The target was a plasmid stabilization protein from Enterobacterales.

Target sequence: MVASAVVFIYSDTAKMTMQTIAYFLRSHQIEPRPVLEKILDEFEEKTRVFSAGSPICAELLALGCAKYRECNTADGYRVLYSINDKEKVIYVHAVLSQRQNIANLLFNRILEWQR

Starting nanobody (VHH) binder, numbered sequentially along the chain: DVQLVESGGGLVQPGGSLRLSCAASGFTVNDYGMGWFRQAPGKEREFIGGIKKGSDSLYYAVSVKGRFTISRDNSKNTLYLQMNSLRPEDTAVYYCAANESWYPQLFKDEAYWGQGTLVTVSS

Here is the predicted structure of the unmutated complex.
Amino acid sequence: MVASAVVFIYSDTAKMTMQTIAYFLRSHQIEPRPVLEKILDEFEEKTRVFSAGSPICAELLALGCAKYRECNTADGYRVLYSINDKEKVIYVHAVLSQRQNIANLLFNRILEWQR
Amino acid sequence: DVQLVESGGGLVQPGGSLRLSCAASGFTVNDYGMGWFRQAPGKEREFIGGIKKGSDSLYYAVSVKGRFTISRDNSKNTLYLQMNSLRPEDTAVYYCAANESWYPQLFKDEAYWGQGTLVTVSS
Repeated sequence: MVASAVVFIYSDTAKMTMQTIAYFLRSHQIEPRPVLEKILDEFEEKTRVFSAGSPICAELLALGCAKYRECNTADGYRVLYSINDKEKVIYVHAVLSQRQNIANLLFNRILEWQR
Repeated sequence: DVQLVESGGGLVQPGGSLRLSCAASGFTVNDYGMGWFRQAPGKEREFIGGIKKGSDSLYYAVSVKGRFTISRDNSKNTLYLQMNSLRPEDTAVYYCAANESWYPQLFKDEAYWGQGTLVTVSS
């Protein structure tokens, strides 16, 4: 079904960042599943209809990288993603709180994880 | 009574193909997040891919992208995993999972699991 489905690929970094959010929430006695599901529901809804509608990540653009887009959720999270239009695939690279430094993540985790 | 039964595992040569089936009973597959996991000896159970409940959204791990395809047949209440271009590192016990959660890749610990089917990729 070429025209009906969008495929999402979650990188190992994206899974690790979601686990980090989960650990933080549990340490504060907050059940993480509803929080994470809300983030991903909002992200997938926005990208299914407007996959290139979210802005390019400004922090990465300032470092010369226009490859990554970010989806900002209502609850203060950011989903860092990129799009392969030819394959109709959305790559999810990280799920972060708005306080996390994306540039630091790029240099320390995403670049290292690429090996 | 929820039950998942995997089938289709076996021995296959590198570069070969295999199709796994997961027959479900006690629930409708479209009402659950459904996914495939695998566990090689000495390793943690690893998410391979899945399909969102009530939709056509598909998810794959990077390691199997372009080689594995997940599909759901609601009329047979069955989830499939088509595995192509198999490699020796794909050798593992493959498990079907169902979760009331919307994102099976996030919540493996609260899933219903099948018994597993062994896939061995060796020359």

All structures and effects on binding described here came from computational prediction, not from laboratory measurement.

## Variant 1

As a result of S57T and L58Y in the binder's CDR2, predicted affinity was gained. Thr57, like the serine, rested against target Phe8 and hydrogen-bonded to target Arg48. Leu58 had packed against target Val7, whereas Tyr58 lay against target Ala5 and extended the backbone pairing from target Phe8 to Val6. Longer pairing with this strand may have helped, although neither mutation was tested alone. Both entered the parent sequence, the basis for further mutation.

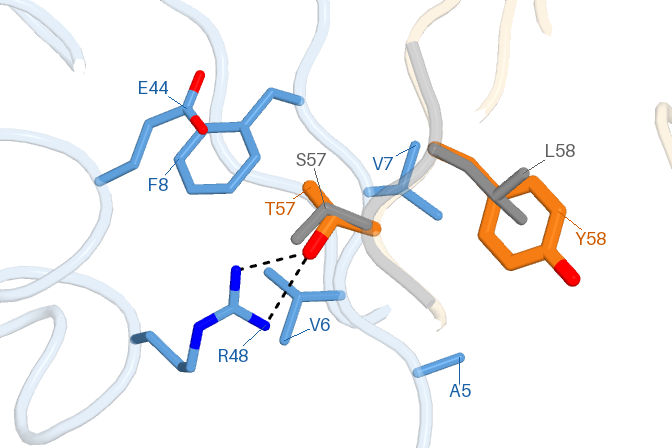
S57T and L58Y near target Ala5, Val6, Val7, Phe8 and Arg48, with old side chains gray, new ones orange and target residues blue. Here and below, any dashes link polar atoms that lie close in one sampled model; some don't hold up in repeat predictions, and the text doesn't count them.

## Variant 2

Within the binder, the K52H and Y58M changes greatly decreased predicted affinity. In the parent's CDR2, Lys52 formed a salt bridge with target Glu44, and Tyr58 lay against target Ala5. The variant could not be placed reliably on the target, so its contacts were unknown. A mostly uncharged histidine would be a poor salt-bridge partner, but either mutation could have been responsible. The parent sequence was retained.

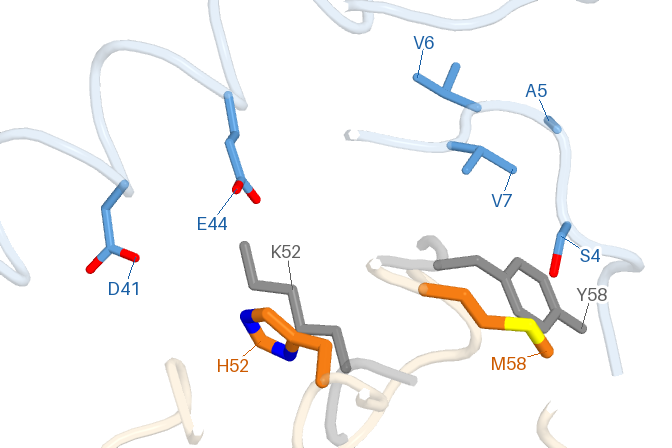
K52H and Y58M, shown with target Ala5, Val6, Asp41 and Glu44.

## Variant 3

S101G, in CDR3, made the binder neither tighter nor looser than the parent sequence in the prediction. Ser101 had hydrogen-bonded to Arg33 and Glu37 on a target helix, and glycine only grazed them. The serine's bonds therefore appeared to contribute little, perhaps because water could satisfy these polar groups equally well. The mutation was not adopted.

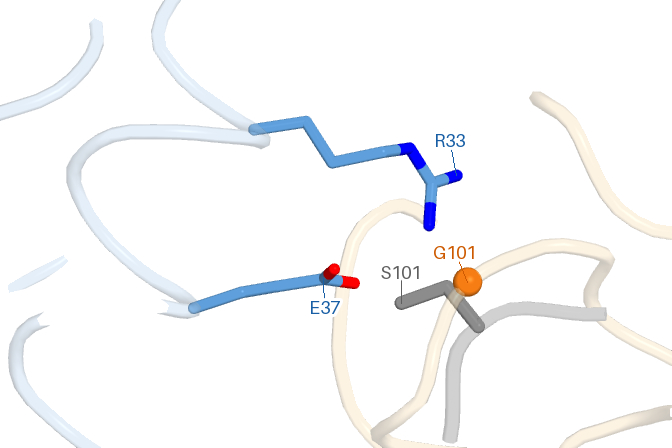
S101G beside target Arg33 and Glu37.

## Variant 4

When D56S and Y103W were introduced, much looser binding was predicted. In CDR2, Asp56 had touched target Ala5 and paired with the backbone of target Val6. In CDR3, Tyr103 had packed against target Glu37, Leu40 and Glu44 and hydrogen-bonded to target Asp41. The variant gave no dependable model of the complex. Tryptophan, larger and lacking a hydroxyl, may have fitted the helix poorly, though D56S could also have contributed. Neither mutation was kept.

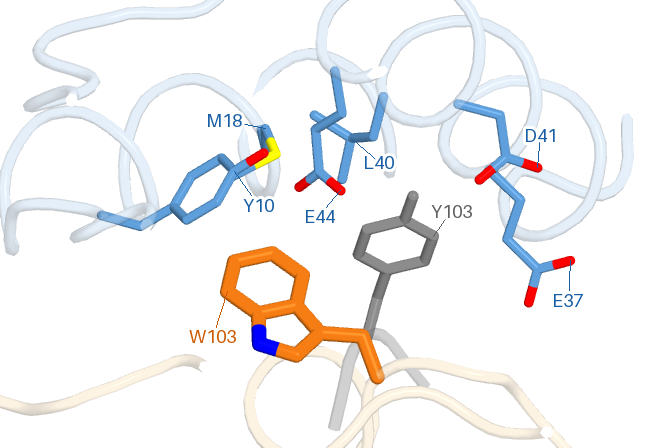
Y103W among target Glu37, Leu40, Asp41 and Glu44.

## Variant 5

The CDR3 mutation L106F improved predicted affinity for the target. Leu106 had contacted target Met18 and Leu36. Phenylalanine kept Met18 and exchanged Leu36 for target Tyr10, Lys15 and Leu40, while binder Phe107 gained contact with target Glu37. In this version of the loop, the larger ring plausibly covered more of the mainly hydrophobic surface between the target's strand and helices. L106F was carried forward.

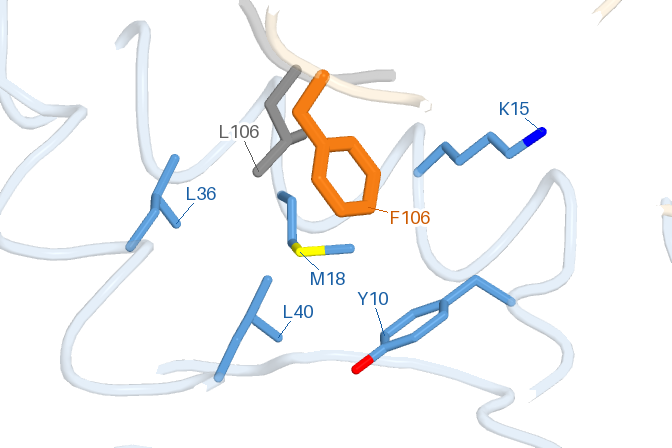
L106F with target Tyr10, Lys15, Met18, Leu36 and Leu40.

## Variant 6

The CDR3 variant S101G/W102N behaved as an improved binder in the prediction. Trp102 had made no persistent target contact, whereas Asn102 hydrogen-bonded to target Asp41 and formed a backbone hydrogen bond with target Glu37. Gly101 gave up the serine's bond to Glu37. Binder Asn99 gained a bond to target Arg33, and binder Phe107 moved from target Glu37 to Pro32 and Leu36, although binder Tyr60 lost its pairing with target Phe8.

Because S101G alone had been neutral in an earlier parent, the polar residue at 102 was the likelier contributor, though the two may have cooperated. Both joined the parent sequence.

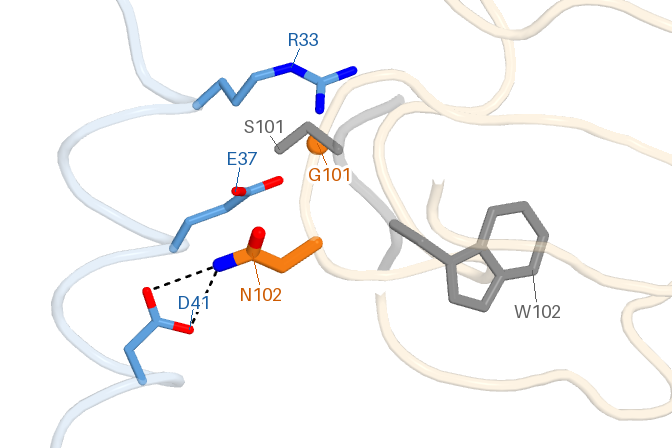
S101G and W102N beside target Arg33, Glu37 and Asp41.

## Variant 7

As a result of Y58W in CDR2 and Q105I in CDR3, much predicted affinity was lost. Trp58 stayed paired with target Phe8 but lost the tyrosine's contacts with target Ala5 and Val6. Ile105 packed against target Tyr10 and Lys15, where glutamine had only brushed Tyr10. Binder Tyr60 gained strand contacts, but binder Asn102, Phe106 and Phe107 lost interactions with target Asp41, Tyr10 and Pro32, respectively. The losses in both loops apparently outweighed the gains, and the variant was set aside.

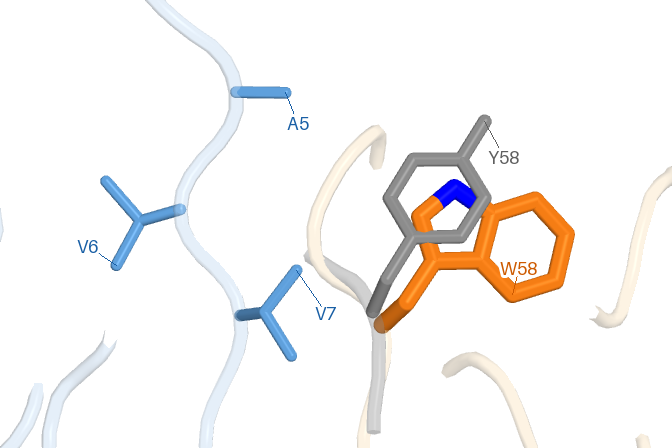
Y58W alongside target Ala5, Val6 and Val7.

## Variant 8

Within the binder, Y58G, N102Y and F106V together sharply decreased computed affinity. In the parent, Tyr58 paired with the target strand, Asn102 bonded to target Glu37 and Asp41, and Phe106 lay against target Tyr10, Met18 and Leu40. No trustworthy arrangement emerged for the variant, leaving the cause uncertain. Glycine tends to destabilize strands and valine has a short reach, so both loops may have suffered. The parent sequence stood.

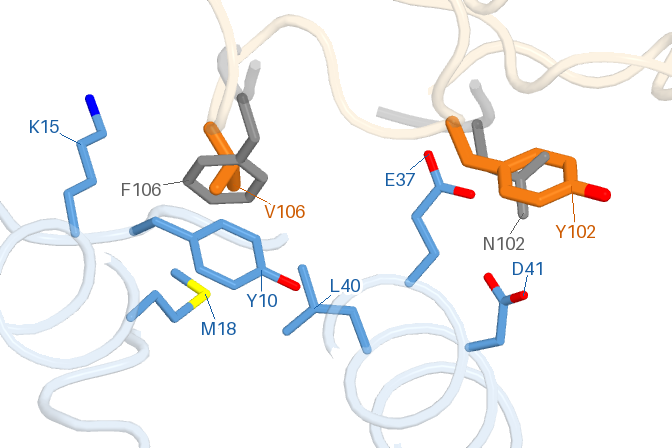
N102Y and F106V with target Tyr10, Met18, Glu37, Leu40 and Asp41.

## Variant 9

N102K, F106L and F107L, all in CDR3, were predicted to make the binder tighter than the parent sequence. Lys102 kept the backbone bond to target Glu37, packed against that residue and formed a salt bridge with target Asp41, which binder Lys52 relinquished. Leu106 retained target Met18 and Leu40 and traded Tyr10 for Leu36 and Glu37. Leu107, like phenylalanine, covered target Pro32, Arg33 and Leu36.

In the binder framework, Phe47 gained contact with target Lys15, while Glu46 approached the like-charged target Asp12. A positive side chain plausibly suited the acidic helix face, but its share of the gain was not isolated. All three mutations were carried forward.

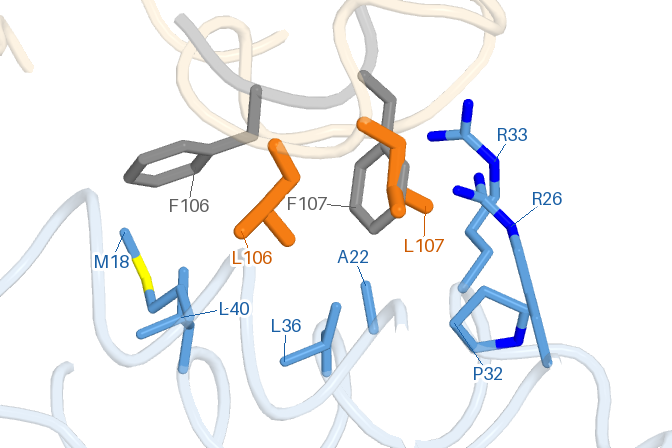
F106L and F107L among target Met18, Pro32, Arg33, Leu36 and Leu40.

## Variant 10

When L107D and D109K were introduced into CDR3, predicted binding held about steady. Asp107 abandoned the leucine's packing against target Pro32, Arg33 and Leu36 for a salt bridge with target Arg26. Lys109 scarcely reached that arginine, which Asp109 had bridged. Binder Glu110 also lost its bridge to it, and binder Leu106 left target Met18. The new charge pair may have compensated, though the contacts did not fully explain the tolerance. The parent sequence was unchanged.

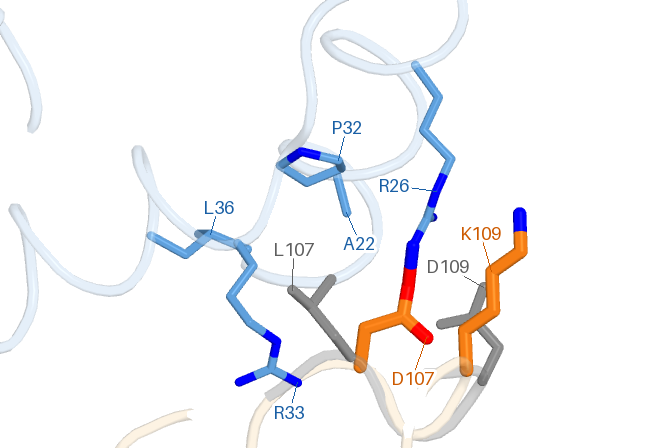
L107D and D109K near target Arg26, Pro32, Arg33 and Leu36.

## Variant 11

The CDR3 mutations E100L, L106V and L107D weakened predicted affinity. Binder position 100 made only glancing contact with target Arg33 before and after. Val106 reached only target Leu36, losing Met18, Glu37 and Leu40, and Asp107 again exchanged packing for a salt bridge with target Arg26. Binder Asn99 also lost its bond to target Arg33. Since L107D had been tolerated alongside D109K, the shortened side chain at 106 was a plausible but unproven cause. None was retained.

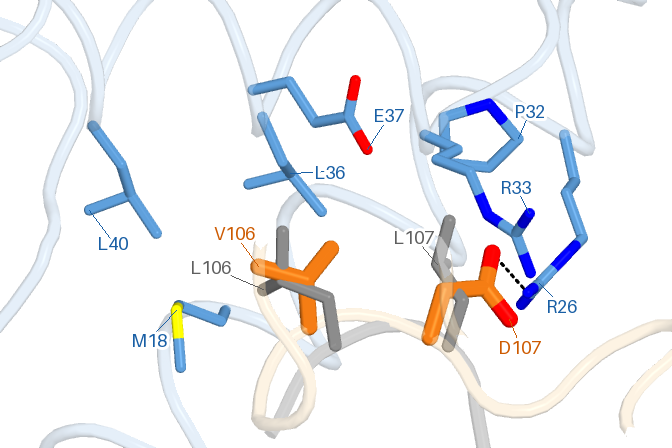
L106V and L107D with target Met18, Arg26, Arg33, Leu36 and Leu40.

## Variant 12

Variant Y58D/K102D behaved as a compromised binder in the model. In CDR2, Asp58 kept the backbone pairing with target Phe8 but lost target Ala5 and Val6. In CDR3, Asp102 replaced the lysine's salt bridge with a negative charge close to target Glu37 and Asp41. Repulsion at the helix and shorter strand pairing could both have contributed, and neither mutation was adopted.

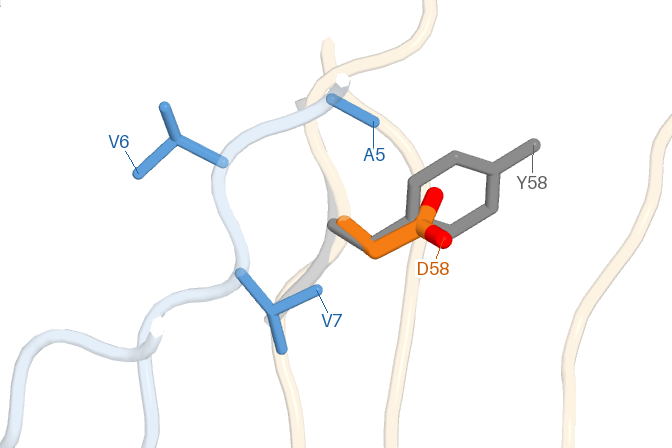
Y58D beside target Ala5, Val6 and Val7.

## Variant 13

As a result of Y59M and K102N, predicted affinity fell. In CDR2, Met59 still lay against target Phe8 and Tyr10 but lacked the tyrosine's hydrogen bond to target Glu44. In CDR3, Asn102 preserved the contacts with target Glu37 but not the salt bridge to target Asp41, which passed to binder Lys52. Binder Phe47 also disengaged from target Lys15. The lost polar interactions with the acidic helix offered a likely explanation. The parent sequence was kept.

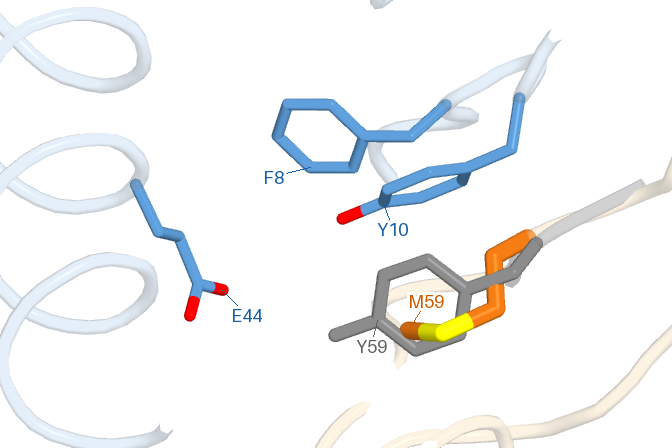
Y59M with target Phe8, Tyr10 and Glu44.

## Variant 14

Within the binder, the Y58R and Y103T changes greatly decreased modelled affinity. Arg58 maintained the CDR2 strand pairing without touching target Ala5. In CDR3, Tyr103 had spanned target Glu37, Leu40, Asp41 and Glu44 and hydrogen-bonded to Asp41, whereas threonine reached only Glu37. Binder Phe47 again lost target Lys15. Threonine was probably too small to cover this stretch of helix, although a cost from Y58R could not be excluded. Both were discarded.

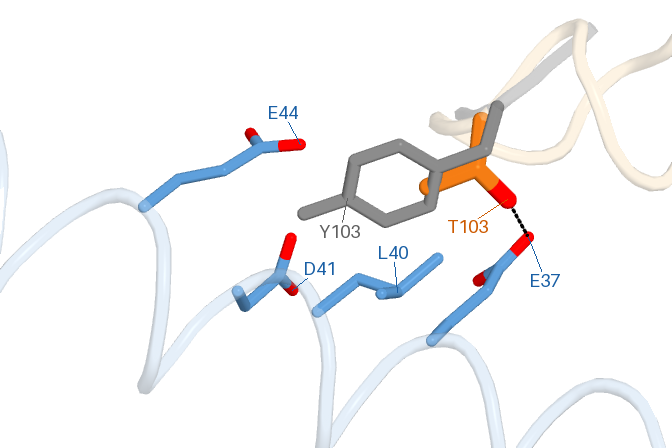
Y103T near target Glu37, Leu40, Asp41 and Glu44.

## Variant 15

Y58T and Y103K were predicted to make the binder far looser than the parent sequence. Thr58 kept the CDR2 backbone pairing but lost target Ala5. In CDR3, Lys103 lay along target Leu40, Asp41 and Glu44 and formed salt bridges with both acids, while binder Phe47 lost target Lys15. These contacts did not readily explain so large a decline; a flexible chain may have been a poor substitute for the rigid tyrosine ring despite its complementary charge. The variant was not carried forward.

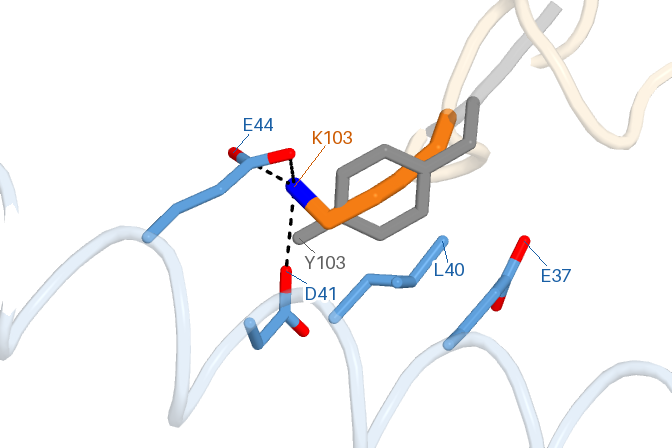
Y103K with target Glu37, Leu40, Asp41 and Glu44.

## Variant 16

When Y58L and L107F restored two starting residues, predicted binding stayed about level. In CDR2, Leu58 packed against target Val7 instead of Ala5 and paired with both target Val6 and Phe8, so the longer pairing did not require tyrosine here. In CDR3, Phe107 covered target Pro32, Arg33 and Leu36 as leucine had, although binder Asp109 lost its bridge to target Arg26. Both positions seemed to accept either side chain, and the parent sequence remained in place.

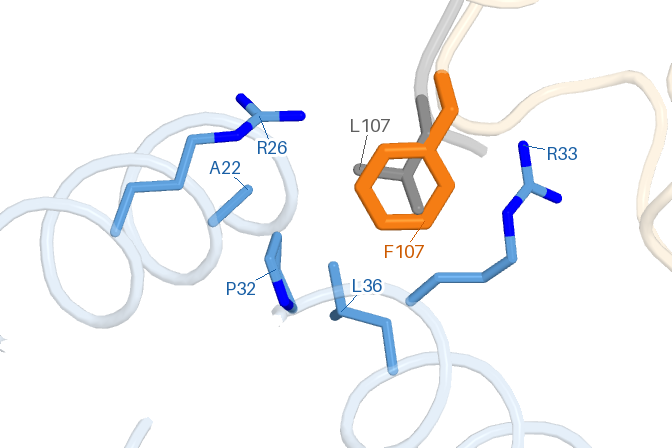
L107F among target Arg26, Pro32, Arg33 and Leu36.

## Variant 17

The CDR3 mutations D109E and E110Q left predicted affinity essentially as it was. Glu109 preserved the salt bridge with target Arg26 and added a backbone hydrogen bond with target Arg33. Gln110 lost the bridges to both arginines but also removed a negative charge near target Glu31, and binder Glu100 took up a bridge to target Arg33. These exchanges may have roughly cancelled. Neither mutation was adopted.

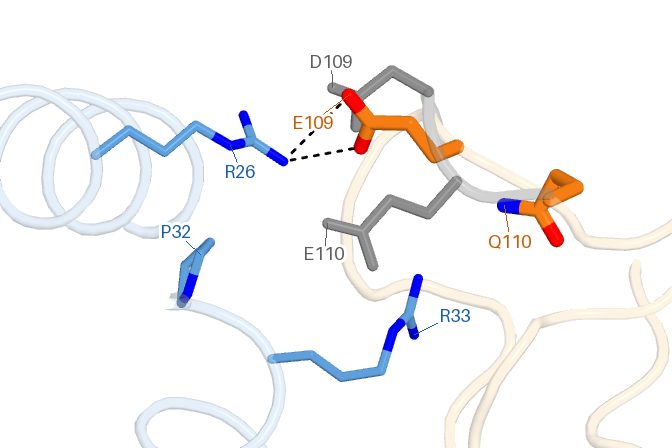
D109E and E110Q beside target Arg26, Pro32 and Arg33.

## Final design and target preferences

Variant 9 was the best design overall and was predicted to bind far better than the start. It carried S57T, L58Y, S101G, W102K and F107L, with position 106 returned to leucine.

Final sequence: DVQLVESGGGLVQPGGSLRLSCAASGFTVNDYGMGWFRQAPGKEREFIGGIKKGSDTYYYAVSVKGRFTISRDNSKNTLYLQMNSLRPEDTAVYYCAANEGKYPQLLKDEAYWGQGTLVTVSS

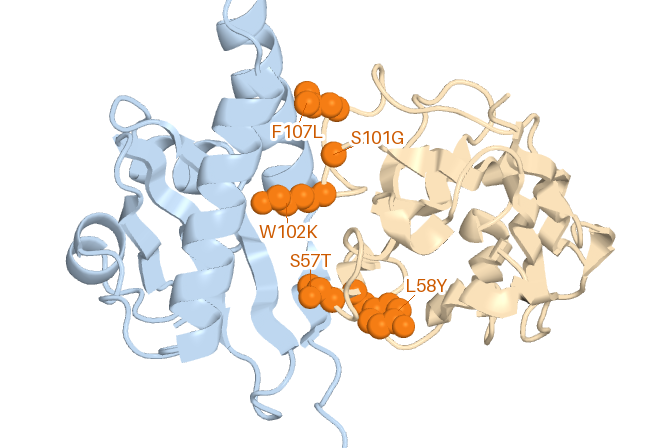
The whole final complex, with the target pale blue, the binder pale orange and side chains that differ from the start as orange spheres.

The predictions favored a binder that engaged both the target's strand and its helices. Binder Asp56, Tyr58, Tyr60 and Val62 paired through their backbones with target Val6, Phe8 and Tyr10. Tyrosine or leucine served at binder position 58; other replacements fared worse, though always alongside further mutations.

At the target's acidic face of Glu37, Asp41 and Glu44, the favored binder offered lysines at 52 and 102 for salt bridges, and tyrosines at 59 and 103 for packing and hydrogen bonds. Leucine or phenylalanine at binder positions 106 and 107 suited the hydrophobic patch around target Met18, Pro32, Leu36 and Leu40. Acidic CDR3 residues met target Arg26 and Arg33, with some freedom in their placement.

On the evidence of combined mutations, the predictions disfavored an acid at binder position 102, valine at 106, and removal of Lys52 or Tyr59. Above all they favored keeping binder Tyr103, since every variant that replaced it fared far worse.